A phenylalanine lies among the aliphatic side chains on the β-sheet of this target, the beta-lactamase-inhibitor-like PepSY-like domain-containing protein from Panacibacter, with a cluster of aspartates in a nearby loop. The binder is a 72-residue minibinder with two helices joined by a loop. All structures and binding outcomes here are computational estimates, and none has been measured.

Target sequence: MKKIIATLAVIFSLTTSATFAYDGKDVNQSVLKSFKKEFAGAENATWQEVGSGILRVTFNYQHKNVSAFFDADGDVIATSTFVSEEHLPLPVLKAVNEKYSDFKKTEIVEYTMDNETKYLITIVNGNENMVLKVGGNGSIEVYKR

Starting binder: SEELEALDRATDELIRRLRALIRRLEARAEEARRRGPAANPDGSPPFLLFLVLVTQAAIRRVRRRRRERRAQ

Predicted complex (target, then binder):
């Protein structure tokens, strides 16, 4: 945690900068080459700078709207998509519903990083609002603001 | 050492400011949800947390590559 000062500064810059989508004319060549290789068949790509050399592309891939995040060297850091509750793997759904039966799920991000797919789920009830990080096996880490 | 303590203080301050910023963005995301379908999901709490994870991963990759280049 304390070793991540640069991470925090990048996130702060991201939240203070306007994000602009564009058609990719000025995209770093390494990133563009990597995108075309990794996501062959992607359609309607829209590019956004996220800050500190991180580049986001949002596109349609196999009937899903997906974002991929690249570092300056053209390596994919992560991919993400917004999903509904019905798309959650059964272990994820059971774990959350068992522990948080009085909560509703409002927004769900499915992401893949380091060859692992995980879920960030906002849950709410009348008293609380929190984000869960849930692994594919149903393991839960609570992020409460 | 005094250098490590100064780094700890700076780190703690950045973390506090980040948490405050996340709370502000969460409030904006909640307000956007109340407004309906024109809401921008990129301001949502789970996506904001995801961006933190992406940034942390990007920094780890830079540090890993520096170590690998030194080992050559």

The binder's second helix starts out across the sheet, with its Phe47, Phe50, Leu51 and Val54 around the target's Phe69. Every swap is in the binder, and each variant is compared with its parent, the best design up to that point.

Predicted binding by the Pro45→Arg variant far surpasses that of the parent. At the start of the second helix, proline only grazes the target's Glu107, Thr122 and Val131. Arginine lies against Val131 and hydrogen-bonds to Asn129 and the backbone of the target's last residues, Lys144 and Arg145. Its reach and hydrogen-bond donors probably secure this edge of the sheet, although the pose also shifts. This variant becomes the parent.

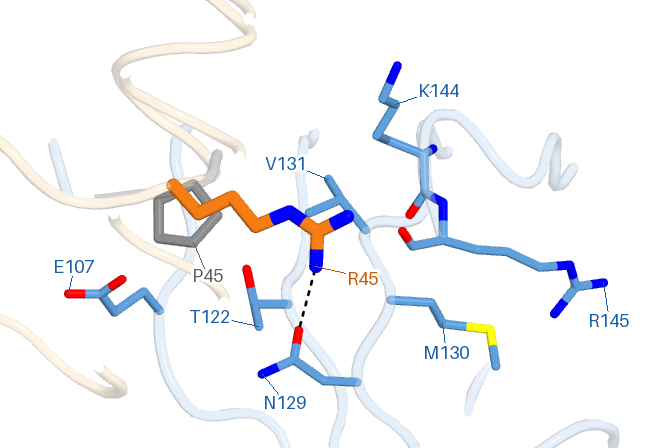
Pro45→Arg, with the old side chain gray, the new one orange and target residues, including Asn129, Val131, Lys144 and Arg145, blue. These views use one predicted model apiece and draw its polar contacts as dashes; the discussion ignores those that don't recur across predictions.

For Ala6→Glu/Thr55→Val, the predicted outcome is a large loss of affinity. In the first helix, position 6 goes from no stable contact to brushing the target's Met1. In the second, position 55 trades the target's Ile54 for its Leu14. The first helix also loses contacts with the target's Gly51 and Ser52, but neither swap can be blamed alone.

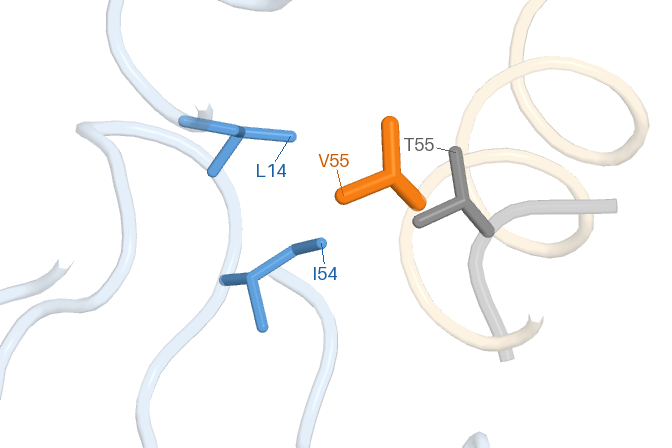
Thr55→Val with the target's Leu14 and Ile54.

Engineered into the parent, Ser44→Glu/Val54→Tyr is predicted to loosen binding greatly, and no reliable pose emerges. The loop's Ser44 sits just within reach of the target's Glu107, which might repel a glutamate. Val54 fits against the target's Phe69 and Ile77, where tyrosine may be too bulky. Either could be responsible.

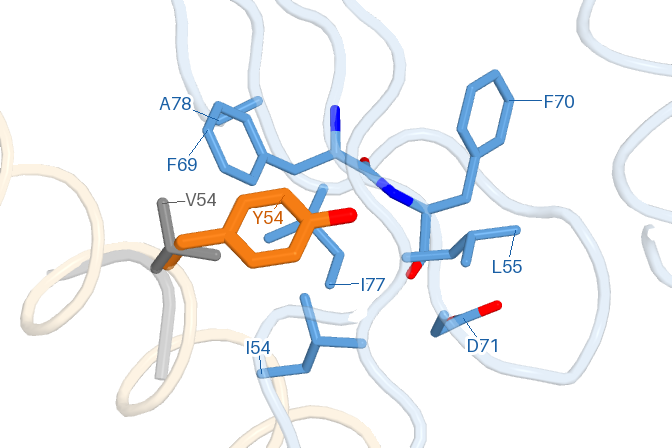
Val54→Tyr, with the variant laid onto the parent's pose, near the target's Ile54, Phe69 and Ile77.

Once Pro41→Thr/Leu49→Val is introduced, the design becomes a much weaker binder in the model. Threonine gives up the loop proline's contact with the target's Phe82. In the second helix, valine keeps the target's Tyr143 and picks up Leu120, but lacks leucine's contacts with Val131 and Lys144. The pose moves, and the salt bridge from binder Asp42 to target Arg56 disappears.

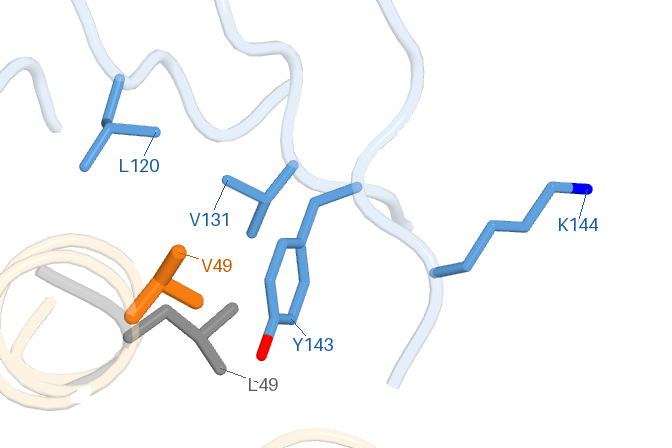
Leu49→Val with the target's Leu120, Val131, Tyr143 and Lys144.

Modelled binding by the Ala57→Lys variant surpasses that of the parent. Alanine, midway along the second helix, touches only the target's Met113. Lysine keeps that contact, adds Ile77 and forms a salt bridge with Asp114, which the binder's Arg60 relinquishes. A long carbon chain with a charged tip seems to suit this border between nonpolar and acidic surface. The swap is carried forward.

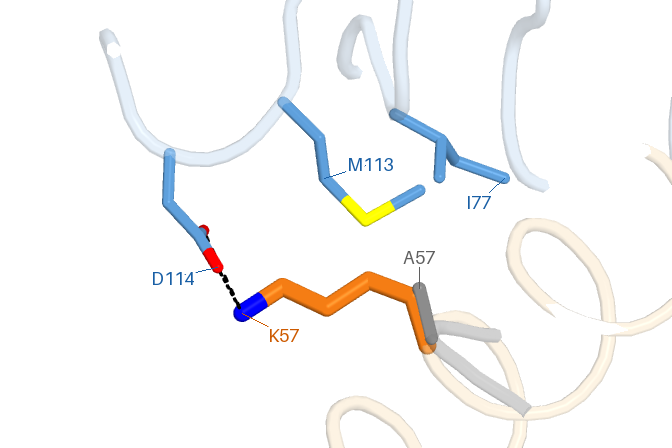
Ala57→Lys with the target's Ile77, Met113 and Asp114.

For Lys57→Ile, the predicted outcome is a large loss of affinity, with no dependable placement of the binder. Isoleucine cannot pair with the target's Asp114, but neither could alanine, which gave a defined complex. Its branched shape may therefore also fit poorly beside Ile77 and Met113.

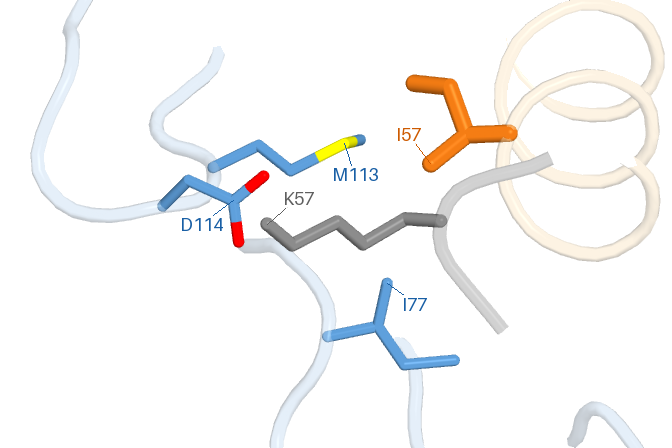
Lys57→Ile with the target's Ile77, Met113 and Asp114.

Built into the parent, Pro41→Ile/Phe50→Ile is expected to loosen binding sharply, leaving the pose uncertain. The parent's Phe50 spans the target's Phe69, Ala78, Ser80, Val109 and Tyr111, a patch that isoleucine would probably cover less well. The proline resting on target Phe82 is replaced too, so the effects cannot be separated.

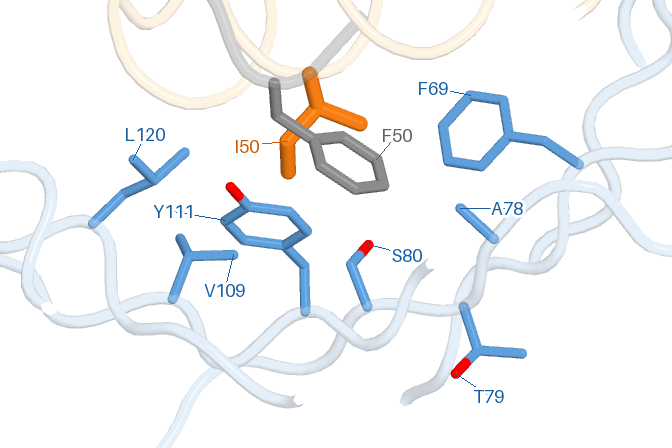
Phe50→Ile with target residues including Phe69, Ala78, Ser80, Val109 and Tyr111.

With Leu51→Asp, the design becomes a much weaker binder by prediction. Leucine lies against the target's Phe69, whereas aspartate contacts Val50 and forms a salt bridge with Arg56. The binder's Asp42 loses its own bridge to that arginine. The likely cost is that one ion pair merely replaces another while nonpolar packing is given up.

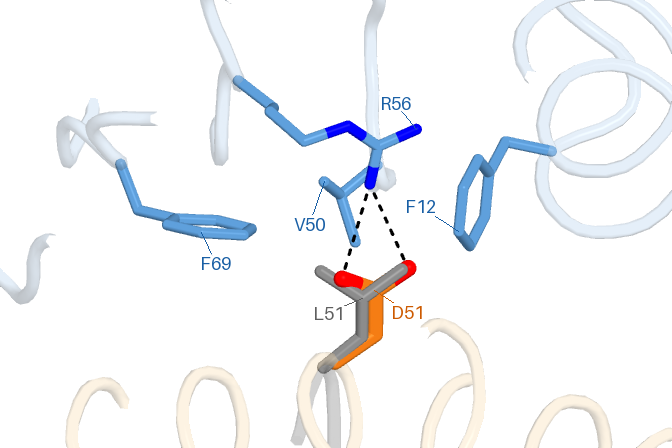
Leu51→Asp with the target's Val50, Arg56 and Phe69.

Computed binding by the Phe47→Lys variant trails that of the parent. Early in the second helix, the ring nestles among the target's Arg56, Phe69, Phe82 and Val109, while lysine finds no lasting partner. A flexible cation is probably a poor match for a largely nonpolar patch bordered by arginine.

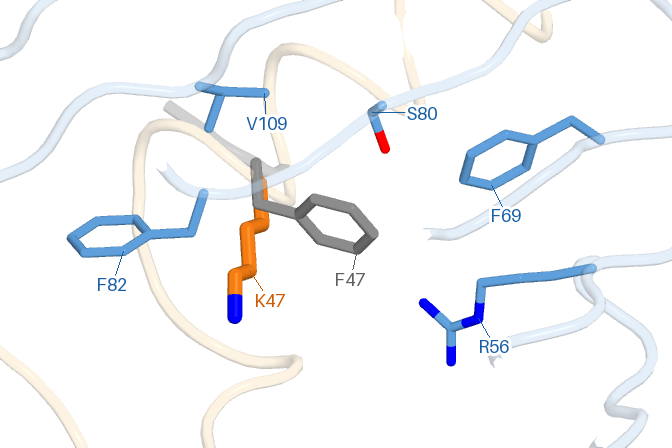
Phe47→Lys with the target's Arg56, Phe69, Phe82 and Val109.

For Arg33→Lys/Leu53→Val, the predicted outcome is a large loss of affinity, and the complex cannot be modelled with confidence. In the parent, Arg33 of the first helix touches the target's Asn129 and Arg145, and Leu53 of the second meets its Tyr111 and Tyr143. Valine may be too short for those rings or less comfortable in a helix, but it is not tested alone.

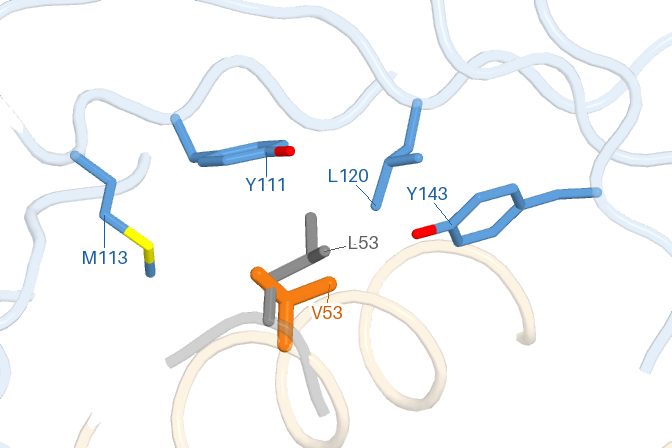
Leu53→Val with the target's Tyr111, Met113, Leu120 and Tyr143.

Placed in the parent's loop, Pro41→Lys is predicted to loosen binding greatly. Lysine still touches the target's Phe82, yet the pose shifts and the binder's Leu18 and Leu21 lose contacts with the target's Gly51, Ser52 and Ile54. Proline restricts backbone motion, so it may be holding the loop in a shape that positions both helices.

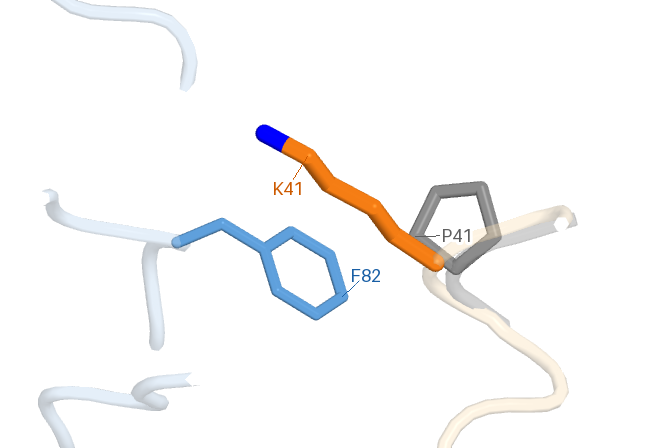
Pro41→Lys with the target's Phe82.

Once Pro41→Leu is introduced, the design again becomes a much weaker binder in the model. The contact with target Phe82 survives, but binder Leu18 and Thr55 leave target Ile54, and binder Leu49 leaves target Lys144. Since a nonpolar replacement also fares badly, proline's backbone geometry probably matters more than its hydrophobicity.

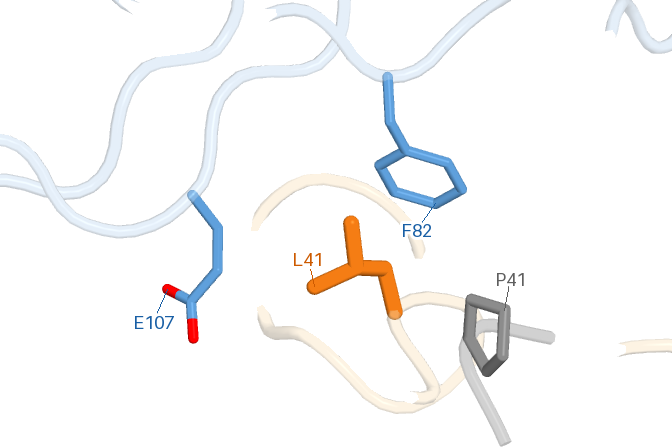
Pro41→Leu with the target's Phe82 and Glu107.

Predicted binding by the Arg33→Asp variant resembles that of the parent, which stays in place. Aspartate keeps the contact with the target's Asn129 and adds a hydrogen bond to it, while the contact with Arg145 goes. Tolerance of a charge reversal suggests that this position needs no positive charge.

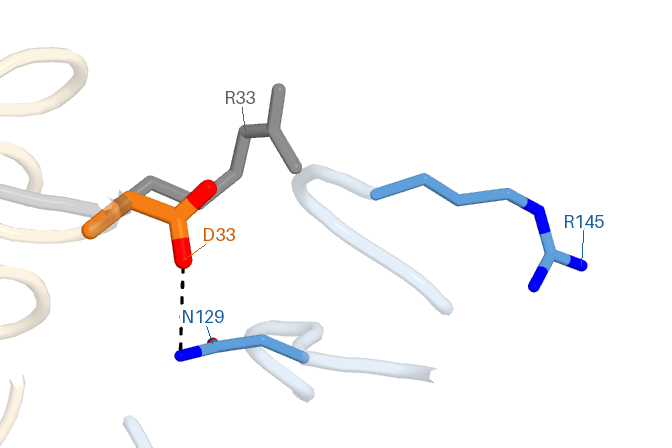
Arg33→Asp with the target's Asn129 and Arg145.

For Leu21→Lys/Leu51→Ala, the predicted outcome is a large loss of affinity. Leu21 in the first helix rests on the target's Val50 and Gly51. In a shifted pose, lysine instead hydrogen-bonds to the backbone of the target's Leu14 and Thr15, and alanine at 51 no longer reaches target Phe69. Both swaps remove nonpolar packing, and either could account for the result.

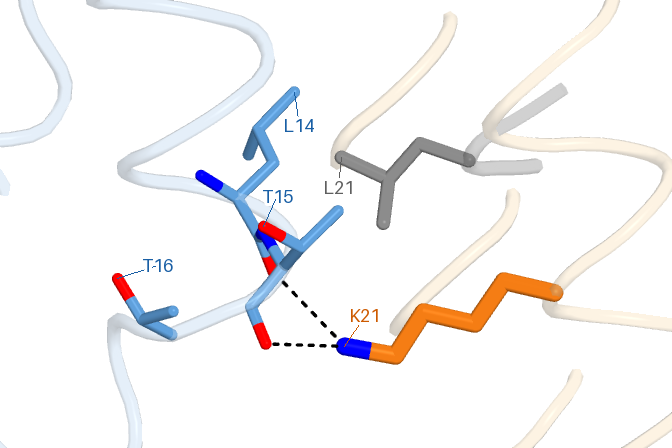
Leu21→Lys, with the old binder laid onto the new pose, near the target's Leu14, Thr15 and Thr16.

Engineered into the parent, Phe47→Trp is expected to leave binding about the same, and it is not adopted. Tryptophan meets the same target residues, Arg56, Phe69, Phe82 and Val109. Taken with the lysine result, this suggests that the patch favors an aromatic ring but gains little from a larger one.

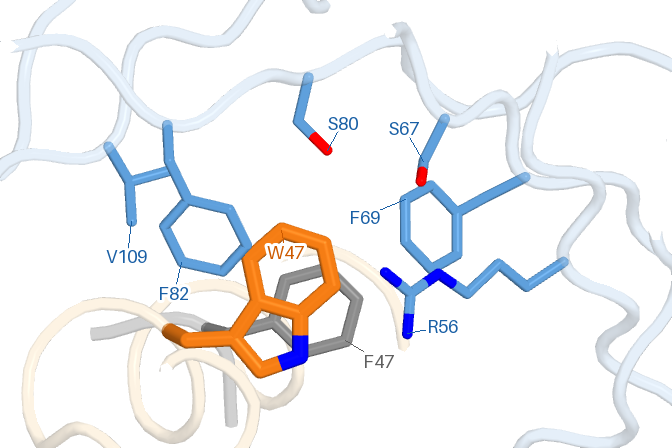
Phe47→Trp with the target's Arg56, Phe69, Phe82 and Val109.

With Arg61→Met/Arg65→Lys, the design becomes a tighter binder by prediction. Both positions lie late in the second helix, facing the target's acidic loop. Methionine gives up arginine's salt bridge to Asp71 and hydrogen bond to the Val76 backbone, and lies against Asp71, Asp75 and Ile77. Lysine retains the salt bridges from position 65 to Asp71, Asp73 and Asp75. One cation here may be enough, though the contacts do not clearly explain the gain or show which swap supplies it. Both pass into the new parent.

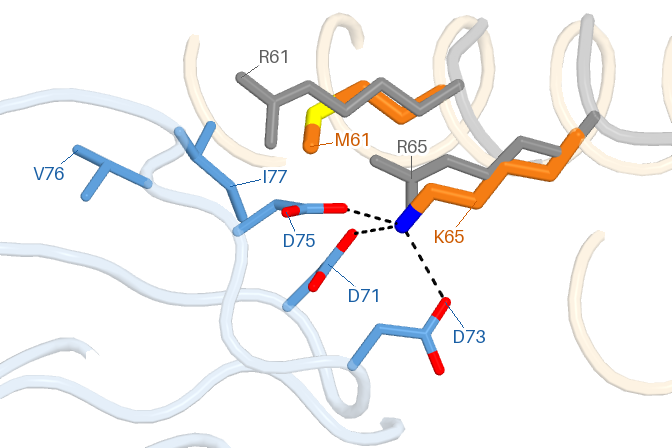
Arg61→Met/Arg65→Lys with the target's Asp71, Asp73, Asp75, Val76 and Ile77.

Modelled binding by the Leu53→Arg variant is comparable to the parent's, so leucine stays. Where leucine presses against the target's Tyr111 and Tyr143, arginine hydrogen-bonds to both and still lies against Tyr143. It also brings positive charge near the target's Lys133, which may cancel any benefit.

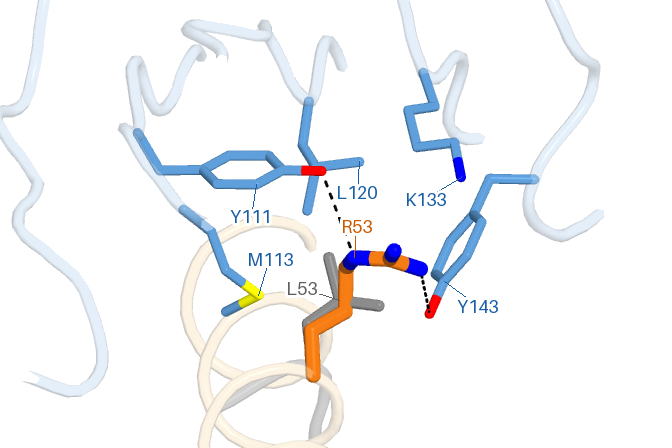
Leu53→Arg with the target's Tyr111, Lys133 and Tyr143.

For Leu18→Tyr, the predicted outcome is essentially no change in affinity, and the parent is kept. Either side chain reaches from the first helix to the target's Ser52 and Ile54. The ring finds no additional partner, suggesting that there is room here but little to gain.

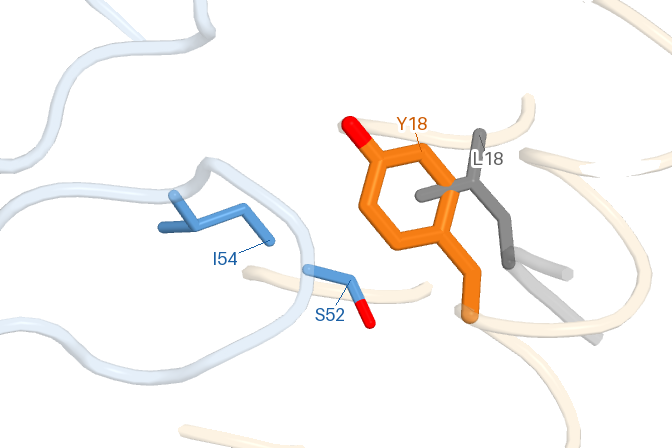
Leu18→Tyr with the target's Ser52 and Ile54.

Built into the parent, Arg33→Lys/Leu49→Ile is predicted to loosen binding greatly. Lysine loses the target's Asn129. Isoleucine keeps the target's Val131 and Tyr143 but trades Lys144 for Leu120, and binder Arg45 loses its hydrogen bond to the target's Arg145 backbone. As with valine at 49, branching close to the backbone may disturb this edge, though neither swap is tested alone.

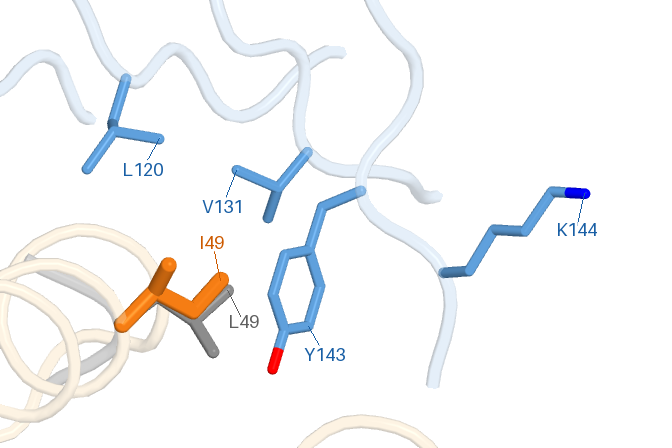
Leu49→Ile with the target's Leu120, Val131, Tyr143 and Lys144.

The best design overall carries Pro45→Arg/Ala57→Lys/Arg61→Met/Arg65→Lys. It is predicted to bind far more tightly than the starting design, with a confidently modelled interface.

Final binder: SEELEALDRATDELIRRLRALIRRLEARAEEARRRGPAANPDGSRPFLLFLVLVTQKAIRMVRRKRRERRAQ

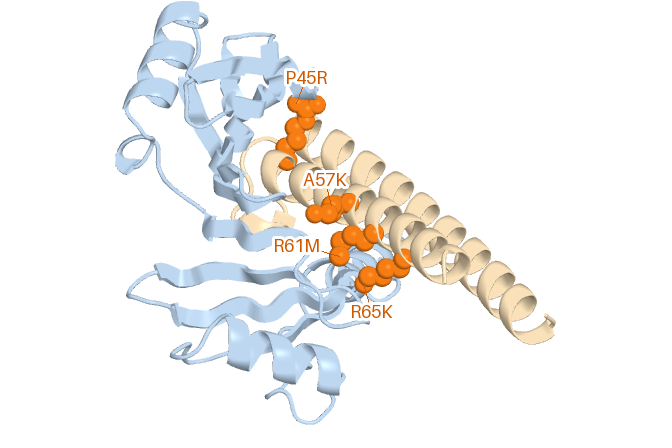
The final complex, with the target pale blue, the binder pale orange and side chains that differ from the start as orange spheres.

The predictions favor a helix that lays nonpolar side chains across the sheet around the target's Phe69. Binder position 47 does well with phenylalanine or tryptophan, and 51 with leucine. Leu49, Phe50 and Val54 complete this face and, like Leu21 in the first helix, are best retained, although the evidence for them comes only from paired swaps. In the loop, proline at 41 is strongly preferred.

Around that center, the predictions favor long side chains matched to the target's polar groups: arginine at binder position 45 for the target's Asn129 and C-terminal backbone, lysine at 57 for its Asp114, and methionine at 61 together with lysine at 65 for its Ile77 and aspartate cluster. Binder positions 18, 33 and 53 tolerate tyrosine, aspartate and arginine respectively, without gain. The changes to avoid are lysine at 47, aspartate at 51, isoleucine at 57 and replacement of Pro41, even when the new residue offers a salt bridge or keeps the old contact.